Mutations in a nanobody designed against a Shimia YdhG-like domain-containing protein

The starting design was a nanobody (VHH) that sat against helices and neighbouring loops of its target, a YdhG-like domain-containing protein from Shimia, mainly through CDR2. All structures and mutation effects were computational predictions, not measurements.

Target sequence: MPPKYPSDIETTIAGWPEAAKTCFHALRKVIFQTAASNSAVGTLEEVLKWGEPSFLTSQTRSGTTLRISWKPKTPDEIGVFVICRTDMLKQVRALYPEAFRYEGTRAAYLPLSHPIPEEAVAYLAMRAQTYHLETR

Starting nanobody: EVQLAESGGGLVEPGGSLRLSCAASGRGFTIVFSGWGRQAPGKQRELVATITNLGLAFYVDSVKGRFTISRDNAKNTVYLQMNSLKPEDTAVYYCNALYKDSDGRYHDSWGQGTQVTVSS

Here is the predicted structure of the unmutated complex.
């Protein structure tokens, strides 16, 4: 069971469309389940980074930050963003070339109209959560 | 120092099955995740399957529903059950592991490879 999210996360997403909130909750569930599948990752920290819901491996420092954002200018999509590595999404795209609309090296977008691709989201989460383990 | 030893490769007819094994041996290590890659002649190595140390598995599309990765943590062994084999599965299969050594350092290591040939 994923933990209850902090009140500042709740306030931030309250202004999103219901479809975006539904996708956020689904993404969040998979991100926590993925962390639980790997003992090297530990408990995730949920915070706002740049005003957007973010997931950090603060306890273990095993990975890099995942960030989720919905924006009015792309109202039919929700974005999952990686911060620190230019080739991470290339690796995700190699396994899941059609799961996301990839933009540059840092953004993976999903349509709000479809169920999230849970397997691909889990893989993206795993790569982010173990990022510093893989590069050392 | 961790050694990865693959076994179980061979020649099989299309539609057949093989089970690959990869045993990790050494002192004072902890596996973070394991996987299998494969390399066909003249091509780059591609990831086939990956599994976290608590059992979450991922597969490349071309093998989904046909291949199953699993692990035995007590033996530090990872398996790849390959069913419904096709000629395009012909490749050298390499075991992969990300592991933490006794000094707390992480290593991404690959085995020597085992040949799988699916001949029509």
């Amino acid at each position: 069971m994923p933990p209850k999210y902090p009140s500042d996360i709740e306030t931030t997403i309250a202004g999103w469309p219901e479809a975006a909130k539904t996708c956020f909750h689904a993404l969040r569930k998979v991100i926590f389940q993925t962390a639980a599948s790997n003992s090297a990752v530990g408990t995730l920290e949920e915070v706002l980074k740049w005003g957007e819901p973010s997931f950090l491996t603060s306890q273990t420092r095993s990975g890099t930050t995942l960030r989720i954002s919905w924006k009015p200018k792309t109202p039919d999509e929700i974005g999952v963003f990686v911060i620190c590595r230019t080739d991470m999404l290339k690796q995700v795209r190699a396994l899941y070339p059609e799961a996301f609309r990839y933009e540059g090296t840092r953004a993976a977008y999903l349509p709000l109209s479809h169920p999230i691709p849970e397997e691909a989201v889990a893989y993206l989460a795993m790569r982010a959560q173990t990022y510093h383990l893989e590069t050392r | 120092e961790v050694q990865l030893a693959e076994s179980g490769g061979g020649l099989v007819e299309p539609g057949g099955s093989l089970r690959l094994s990869c045993a990790a041996s050494g002192r004072g290590f902890t596996i973070v995740f394991s996987g299998w890659g494969r390399q066909a002649p003249g091509k780059q190595r591609e990831l086939v399957a990956t599994i976290t140390n608590l059992g979450l598995a991922f597969y490349v599309d071309s093998v989904k529903g046909r291949f199953t990765i699993s692990r035995d943590n007590a033996k530090n062994t990872v398996y790849l059950q390959m069913n419904s084999l096709k000629p395009e599965d012909t490749a050298v299969y390499y075991c992969n592991a990300l592991y933490k050594d006794s000094d707390g350092r992480y290593h991404d290591s690959w085995g020597q490879g085992t040949q799988v040939t699916v001949s029509s």

Numbering is sequential along each chain, not by an antibody scheme, and all mutations were in the nanobody. In CDR2, T52, N53 and L54 hydrogen-bonded to target S37 or S39, where a helix gives way to a loop, and L56 rested on target T34 and S37. Nanobody T50, T52 and F58 covered a helical patch formed by target A122, Y123 and M126. In CDR1, V32 touched target A40 and F33 touched target E134, while L98 and Y106 of CDR3 gathered around target L133. From the framework, L47 met target L95 and K64 formed a salt bridge with target E119.

Variant 1. With V32S in CDR1, the starting design was predicted to remain by far the better binder. The valine had rested against target A40, whereas the serine variant could not be placed reliably on the target. A small hydroxyl side chain is probably a poor substitute for valine beside an alanine methyl group.

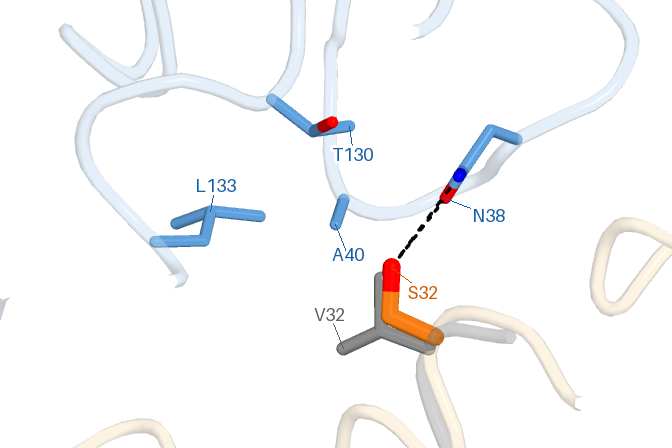
V32S, with the old side chain in gray, the new one in orange, and target N38, A40, T130 and L133 in blue. Dashes in these pictures mark polar contacts in a single prediction; the text counts only contacts that most of the models share.

Variant 2. Applied together, L54I and L56P in CDR2 were predicted to be highly detrimental to binding. Both leucines had lain against target S37, to which L54 also made a main-chain hydrogen bond, and no dependable binding mode emerged without them. Branching near the backbone and a proline ring could each distort this turn, but their effects were not separated.

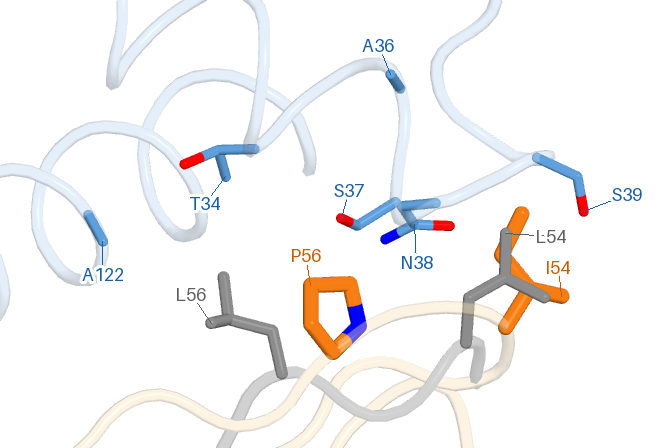
L54I and L56P beside target T34, S37, N38 and S39.

Variant 3. Owing to T50I in CDR2, the modelled complex strengthened, and this variant became the current lead. Both threonine and isoleucine contacted target M126. Exchanging a hydroxyl for a larger hydrocarbon group plausibly gave the nonpolar methionine a better-matched surface.

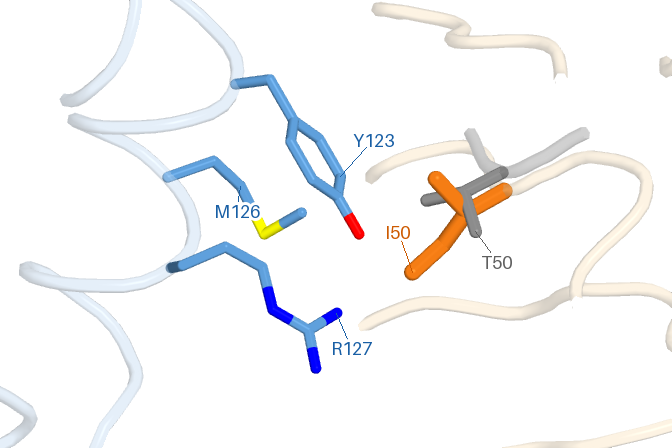
T50I beside target Y123, M126 and R127.

Variant 4. Relative to the current lead, Y106R with D108S in CDR3 seemed, in the prediction, to disfavor complex formation strongly. The arginine kept the tyrosine's contact with target L133 and added a hydrogen bond to the backbone of target H132. The serine reached target T135, where the aspartate had lacked a stable partner. These added contacts did not explain the decline.

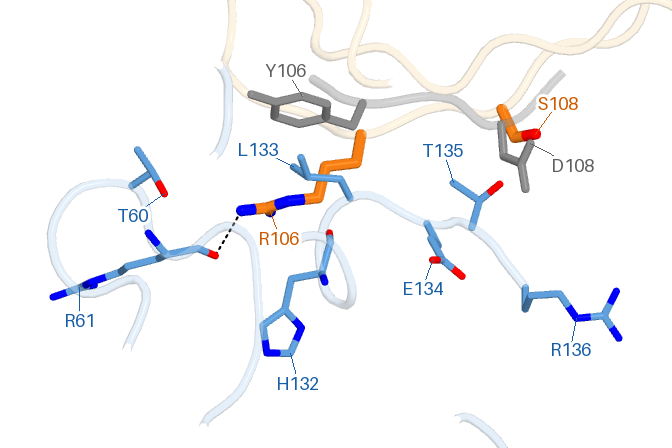
Y106R and D108S near target H132, L133 and T135.

Variant 5. Under V32A in CDR1 and I50D in CDR2, interaction with the target was expected to be strongly disfavored. The valine had contacted target A40 and made a backbone hydrogen bond to target N38, but the alanine only grazed them. The aspartate traded the isoleucine's contact with target M126 for a hydrogen bond to target Y123 and a salt bridge with target R127. These bonds may not have repaid the cost of stripping water from a carboxylate, although either mutation could have been responsible.

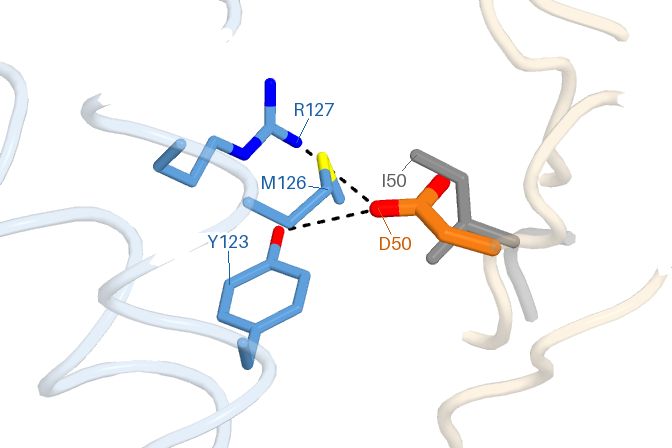
I50D beside target Y123, M126 and R127.

Variant 6. F58W in CDR2 left the current lead as much the better predicted binder. The phenylalanine had lain across target A122, Y123 and M126, and with tryptophan the nanobody's position became uncertain. The larger indole may not have fitted this helical face.

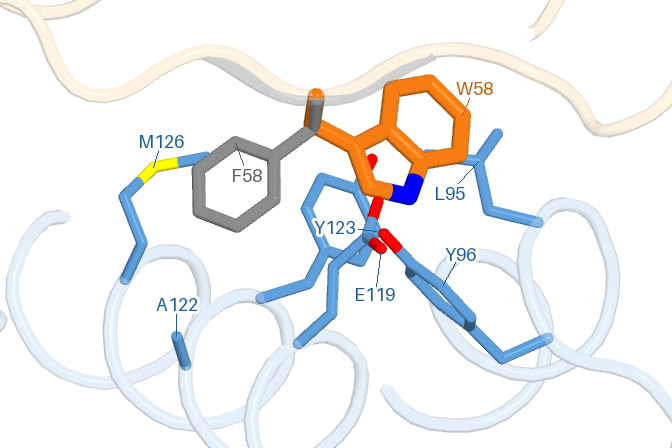
F58W laid onto the earlier design's pose, near target A122, Y123 and M126.

Variant 7. Applied to the current lead, Y106W in CDR3 was predicted to be severely detrimental to binding. The tyrosine had leaned on target L133, but the variant gave no trustworthy complex to inspect. Extra bulk or loss of the hydroxyl might have mattered.

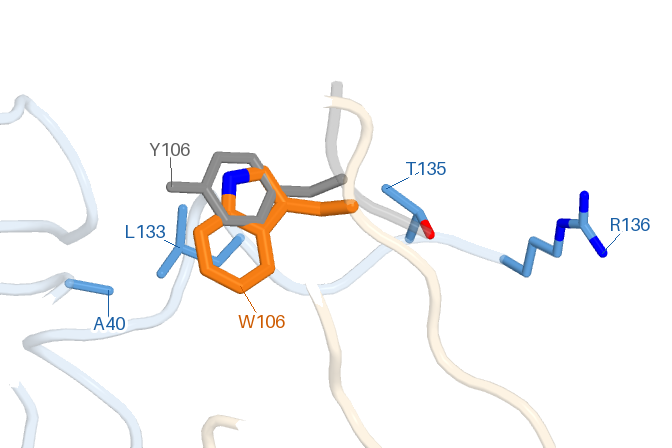
Y106W near target A40, L133, T135 and R136.

Variant 8. Owing to L54E in CDR2, the computed complex weakened greatly. The leucine had covered target S37 while their backbones shared a hydrogen bond, and the glutamate variant found no well-defined placement. A negative charge may be unwelcome at the end of this helix, where backbone carbonyls are typically exposed.

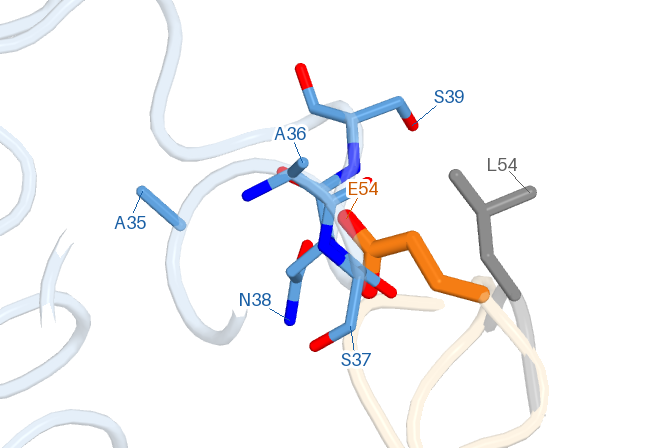
L54E laid onto the earlier design's pose, near target A36, S37 and N38.

Variant 9. Relative to the current lead, F58V was predicted to disfavor complex formation sharply. Of the ring's three partners, the valine retained only target M126, and nanobody F33 lost touch with target M126 and E134. New contacts from nanobody I50 to target Y123 and from nanobody K64 to target E119 apparently did not compensate. Valine was probably too short to span the patch.

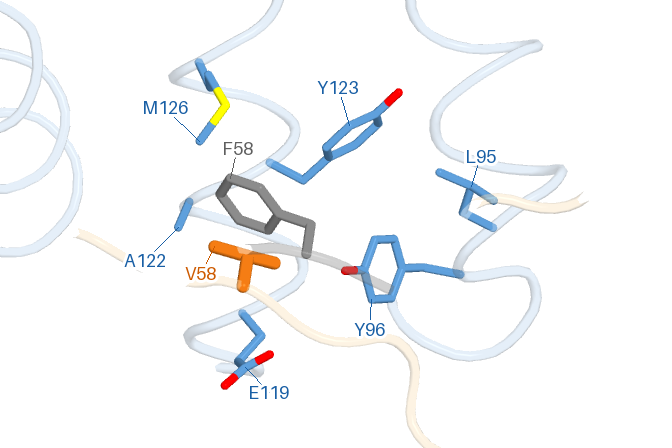
F58V near target E119, A122, Y123 and M126.

Variant 10. Under F33Y in CDR1, interaction with the target was predicted to be favored, and the mutation joined T50I in the current lead. The ring still lay against target M126 and E134 and now also hydrogen-bonded to that glutamate. The hydroxyl likely helped by adding a polar interaction without sacrificing aromatic packing.

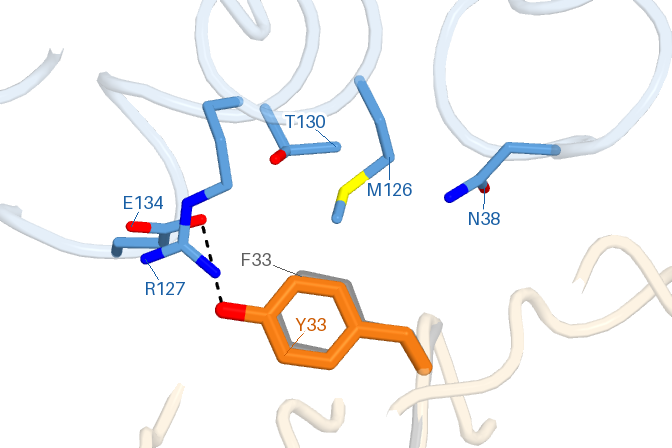
F33Y near target M126, R127, T130 and E134.

Variant 11. With N53D in CDR2 and L98N in CDR3, the current lead was outperformed in predicted binding, and both mutations were carried forward. The aspartate preserved the hydrogen bonds to target S39 and added packing against it, consistent with a carboxylate being a good acceptor. The asparagine left the leucine's partners, target L133 and E134, to hydrogen-bond with target H132. Meanwhile, nanobody Y33 gave up target M126 and E134, and both it and nanobody V32 settled against target T130. Neither mutation could be credited alone for the gain.

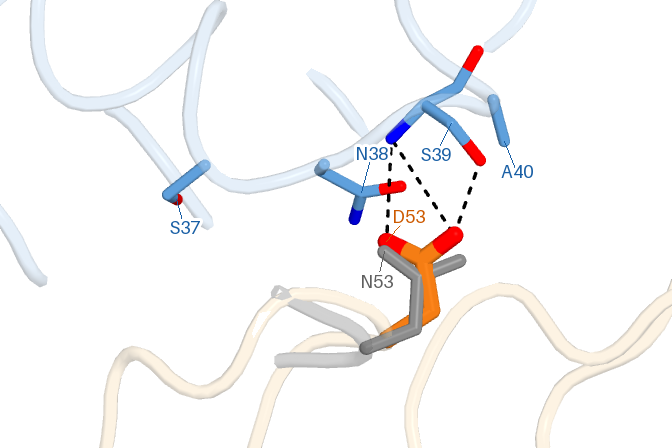
N53D beside target S37, N38, S39 and A40.

Variant 12. Applied together, Y33F in CDR1 and D108T in CDR3 were predicted to be very detrimental to binding. In the current lead, Y33 hydrogen-bonded to target R127. Phenylalanine stayed on target T130 but lacked that bond, while the threonine gained a backbone hydrogen bond to target T135. Nanobody N98 and Y106 also lost their hydrogen bonds to target H132 and T60, respectively. The result fitted a useful role for the Y33 hydroxyl, as in variant 10, though D108T may have contributed.

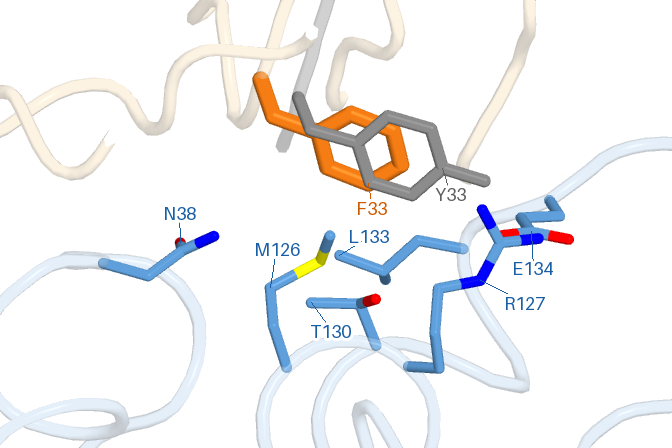
Y33F near target R127, T130 and L133.

Variant 13. Owing to L54G and F58H in CDR2, the modelled complex weakened markedly. Glycine kept the main-chain bond to target S37 but lost the leucine's packing. Histidine hydrogen-bonded to target Y96 and stayed on target A122 and Y123, but no longer reached target M126. The CDR1 hydrogen bonds to target N38 and R127 also disappeared. Reduced nonpolar coverage at either mutated site could account for the result.

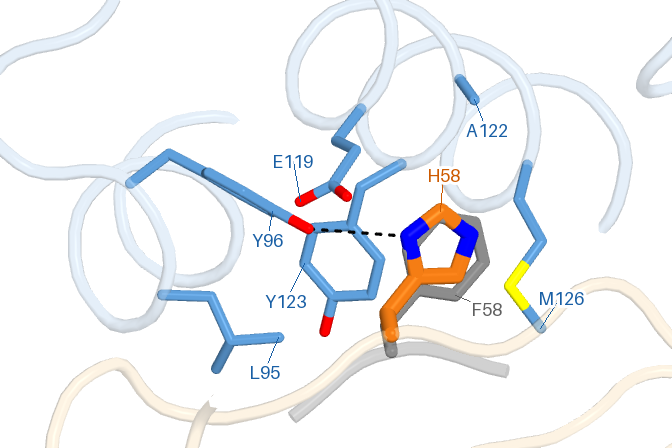
F58H near target Y96, A122, Y123 and M126.

Variant 14. Relative to the current lead, L54V appeared in the prediction to disfavor complex formation heavily. The leucine had held target S37 through both backbone and side chain, whereas the valine variant had no reliable bound arrangement. Nonpolar character alone thus seemed insufficient, and leucine's reach or lack of branching next to the backbone may have mattered.

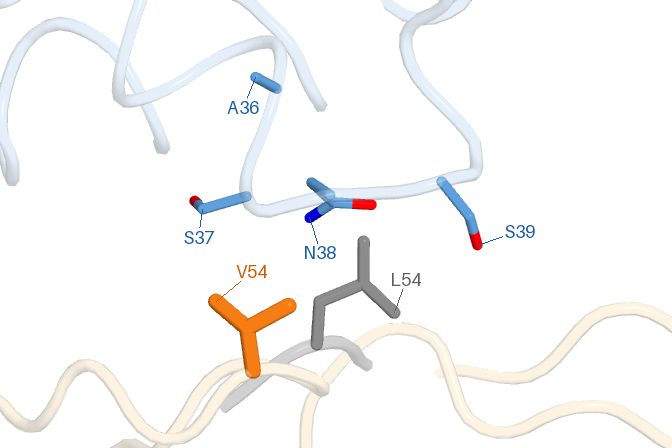
L54V beside target A36, S37, N38 and S39.

Variant 15. Under H107Y in CDR3, predicted interaction with the target was essentially unaffected, and the mutation was not kept. The histidine had no persistent partner, while the tyrosine lay against target R136. Nanobody Y106 switched its hydrogen bonding from target T60 to the backbone of target R136, but nanobody R105 came close to that arginine's like charge. Gains and losses may have cancelled.

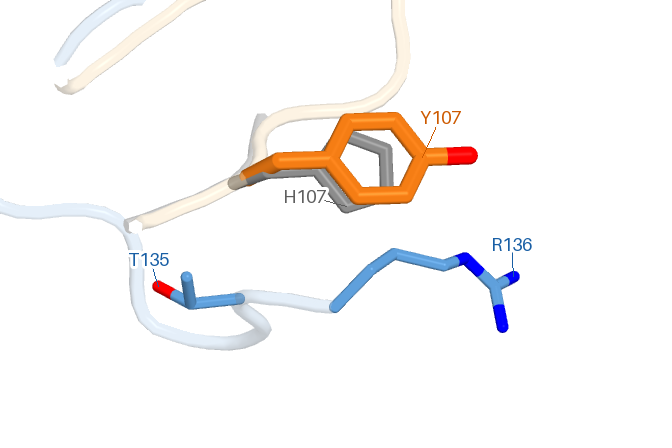
H107Y beside target T135 and R136.

Variant 16. With N98L and Y106R in CDR3, the current lead was expected to remain by far the better binder. Both positions shifted onto target L133, giving up the asparagine's hydrogen bond to target H132, the tyrosine's bond to the backbone of target T60, and its packing against target S62 and H132. Losing these polar anchors was a plausible cause. Both variants containing Y106R fared poorly, but it was never tested alone.

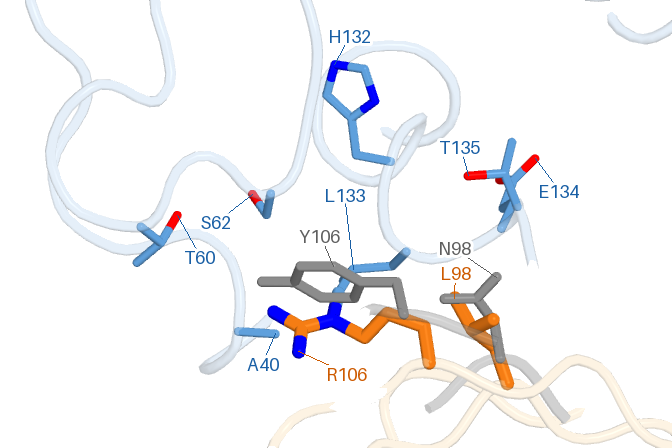
N98L and Y106R near target T60, S62, H132 and L133.

The best design overall was variant 11, carrying F33Y, T50I, N53D and L98N. It was predicted to bind far better than the starting design, with a confidently modelled interface.

Final nanobody: EVQLAESGGGLVEPGGSLRLSCAASGRGFTIVYSGWGRQAPGKQRELVAIITDLGLAFYVDSVKGRFTISRDNAKNTVYLQMNSLKPEDTAVYYCNANYKDSDGRYHDSWGQGTQVTVSS

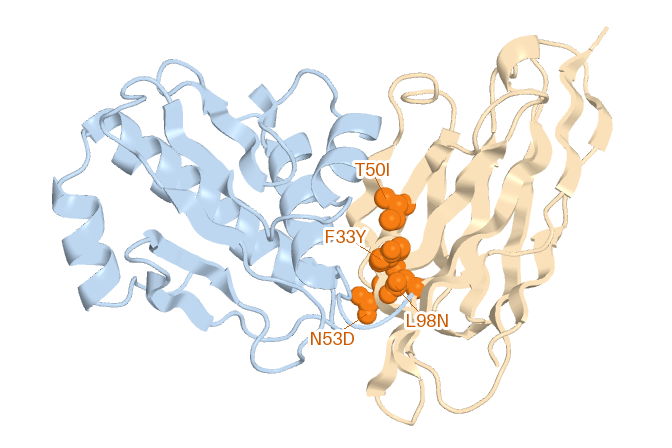
The whole final complex, with the target in pale blue, the nanobody in pale orange, and side chains that differ from the start as orange spheres.

For this target, the predictions favored nonpolar side chains of the right size over target A122, Y123 and M126: isoleucine at nanobody position 50 and phenylalanine at 58. Along target T34 to A40, they favored keeping nanobody V32 and L54, with L56 adding packing and T52 and D53 supplying hydrogen bonds. Around these sites, the preferred design combined packing with hydrogen bonding, placing nanobody Y33 at target R127 and T130, nanobody N98 at target H132, and nanobody Y106 at target T60, S62 and H132. Nanobody D53 and N98 were supported only as a pair, and the framework contacts of L47 and K64 persisted but were not tested.

The predictions argued against serine at nanobody position 32, valine or glutamate at 54, valine or tryptophan at 58, and tryptophan at 106. Aspartate at 50, proline at 56 and arginine at 106 were among the residues disfavored only in combinations, so the case against them was less direct. New hydrogen bonds or salt bridges did not by themselves signal better predicted binding, particularly when established nonpolar packing was lost.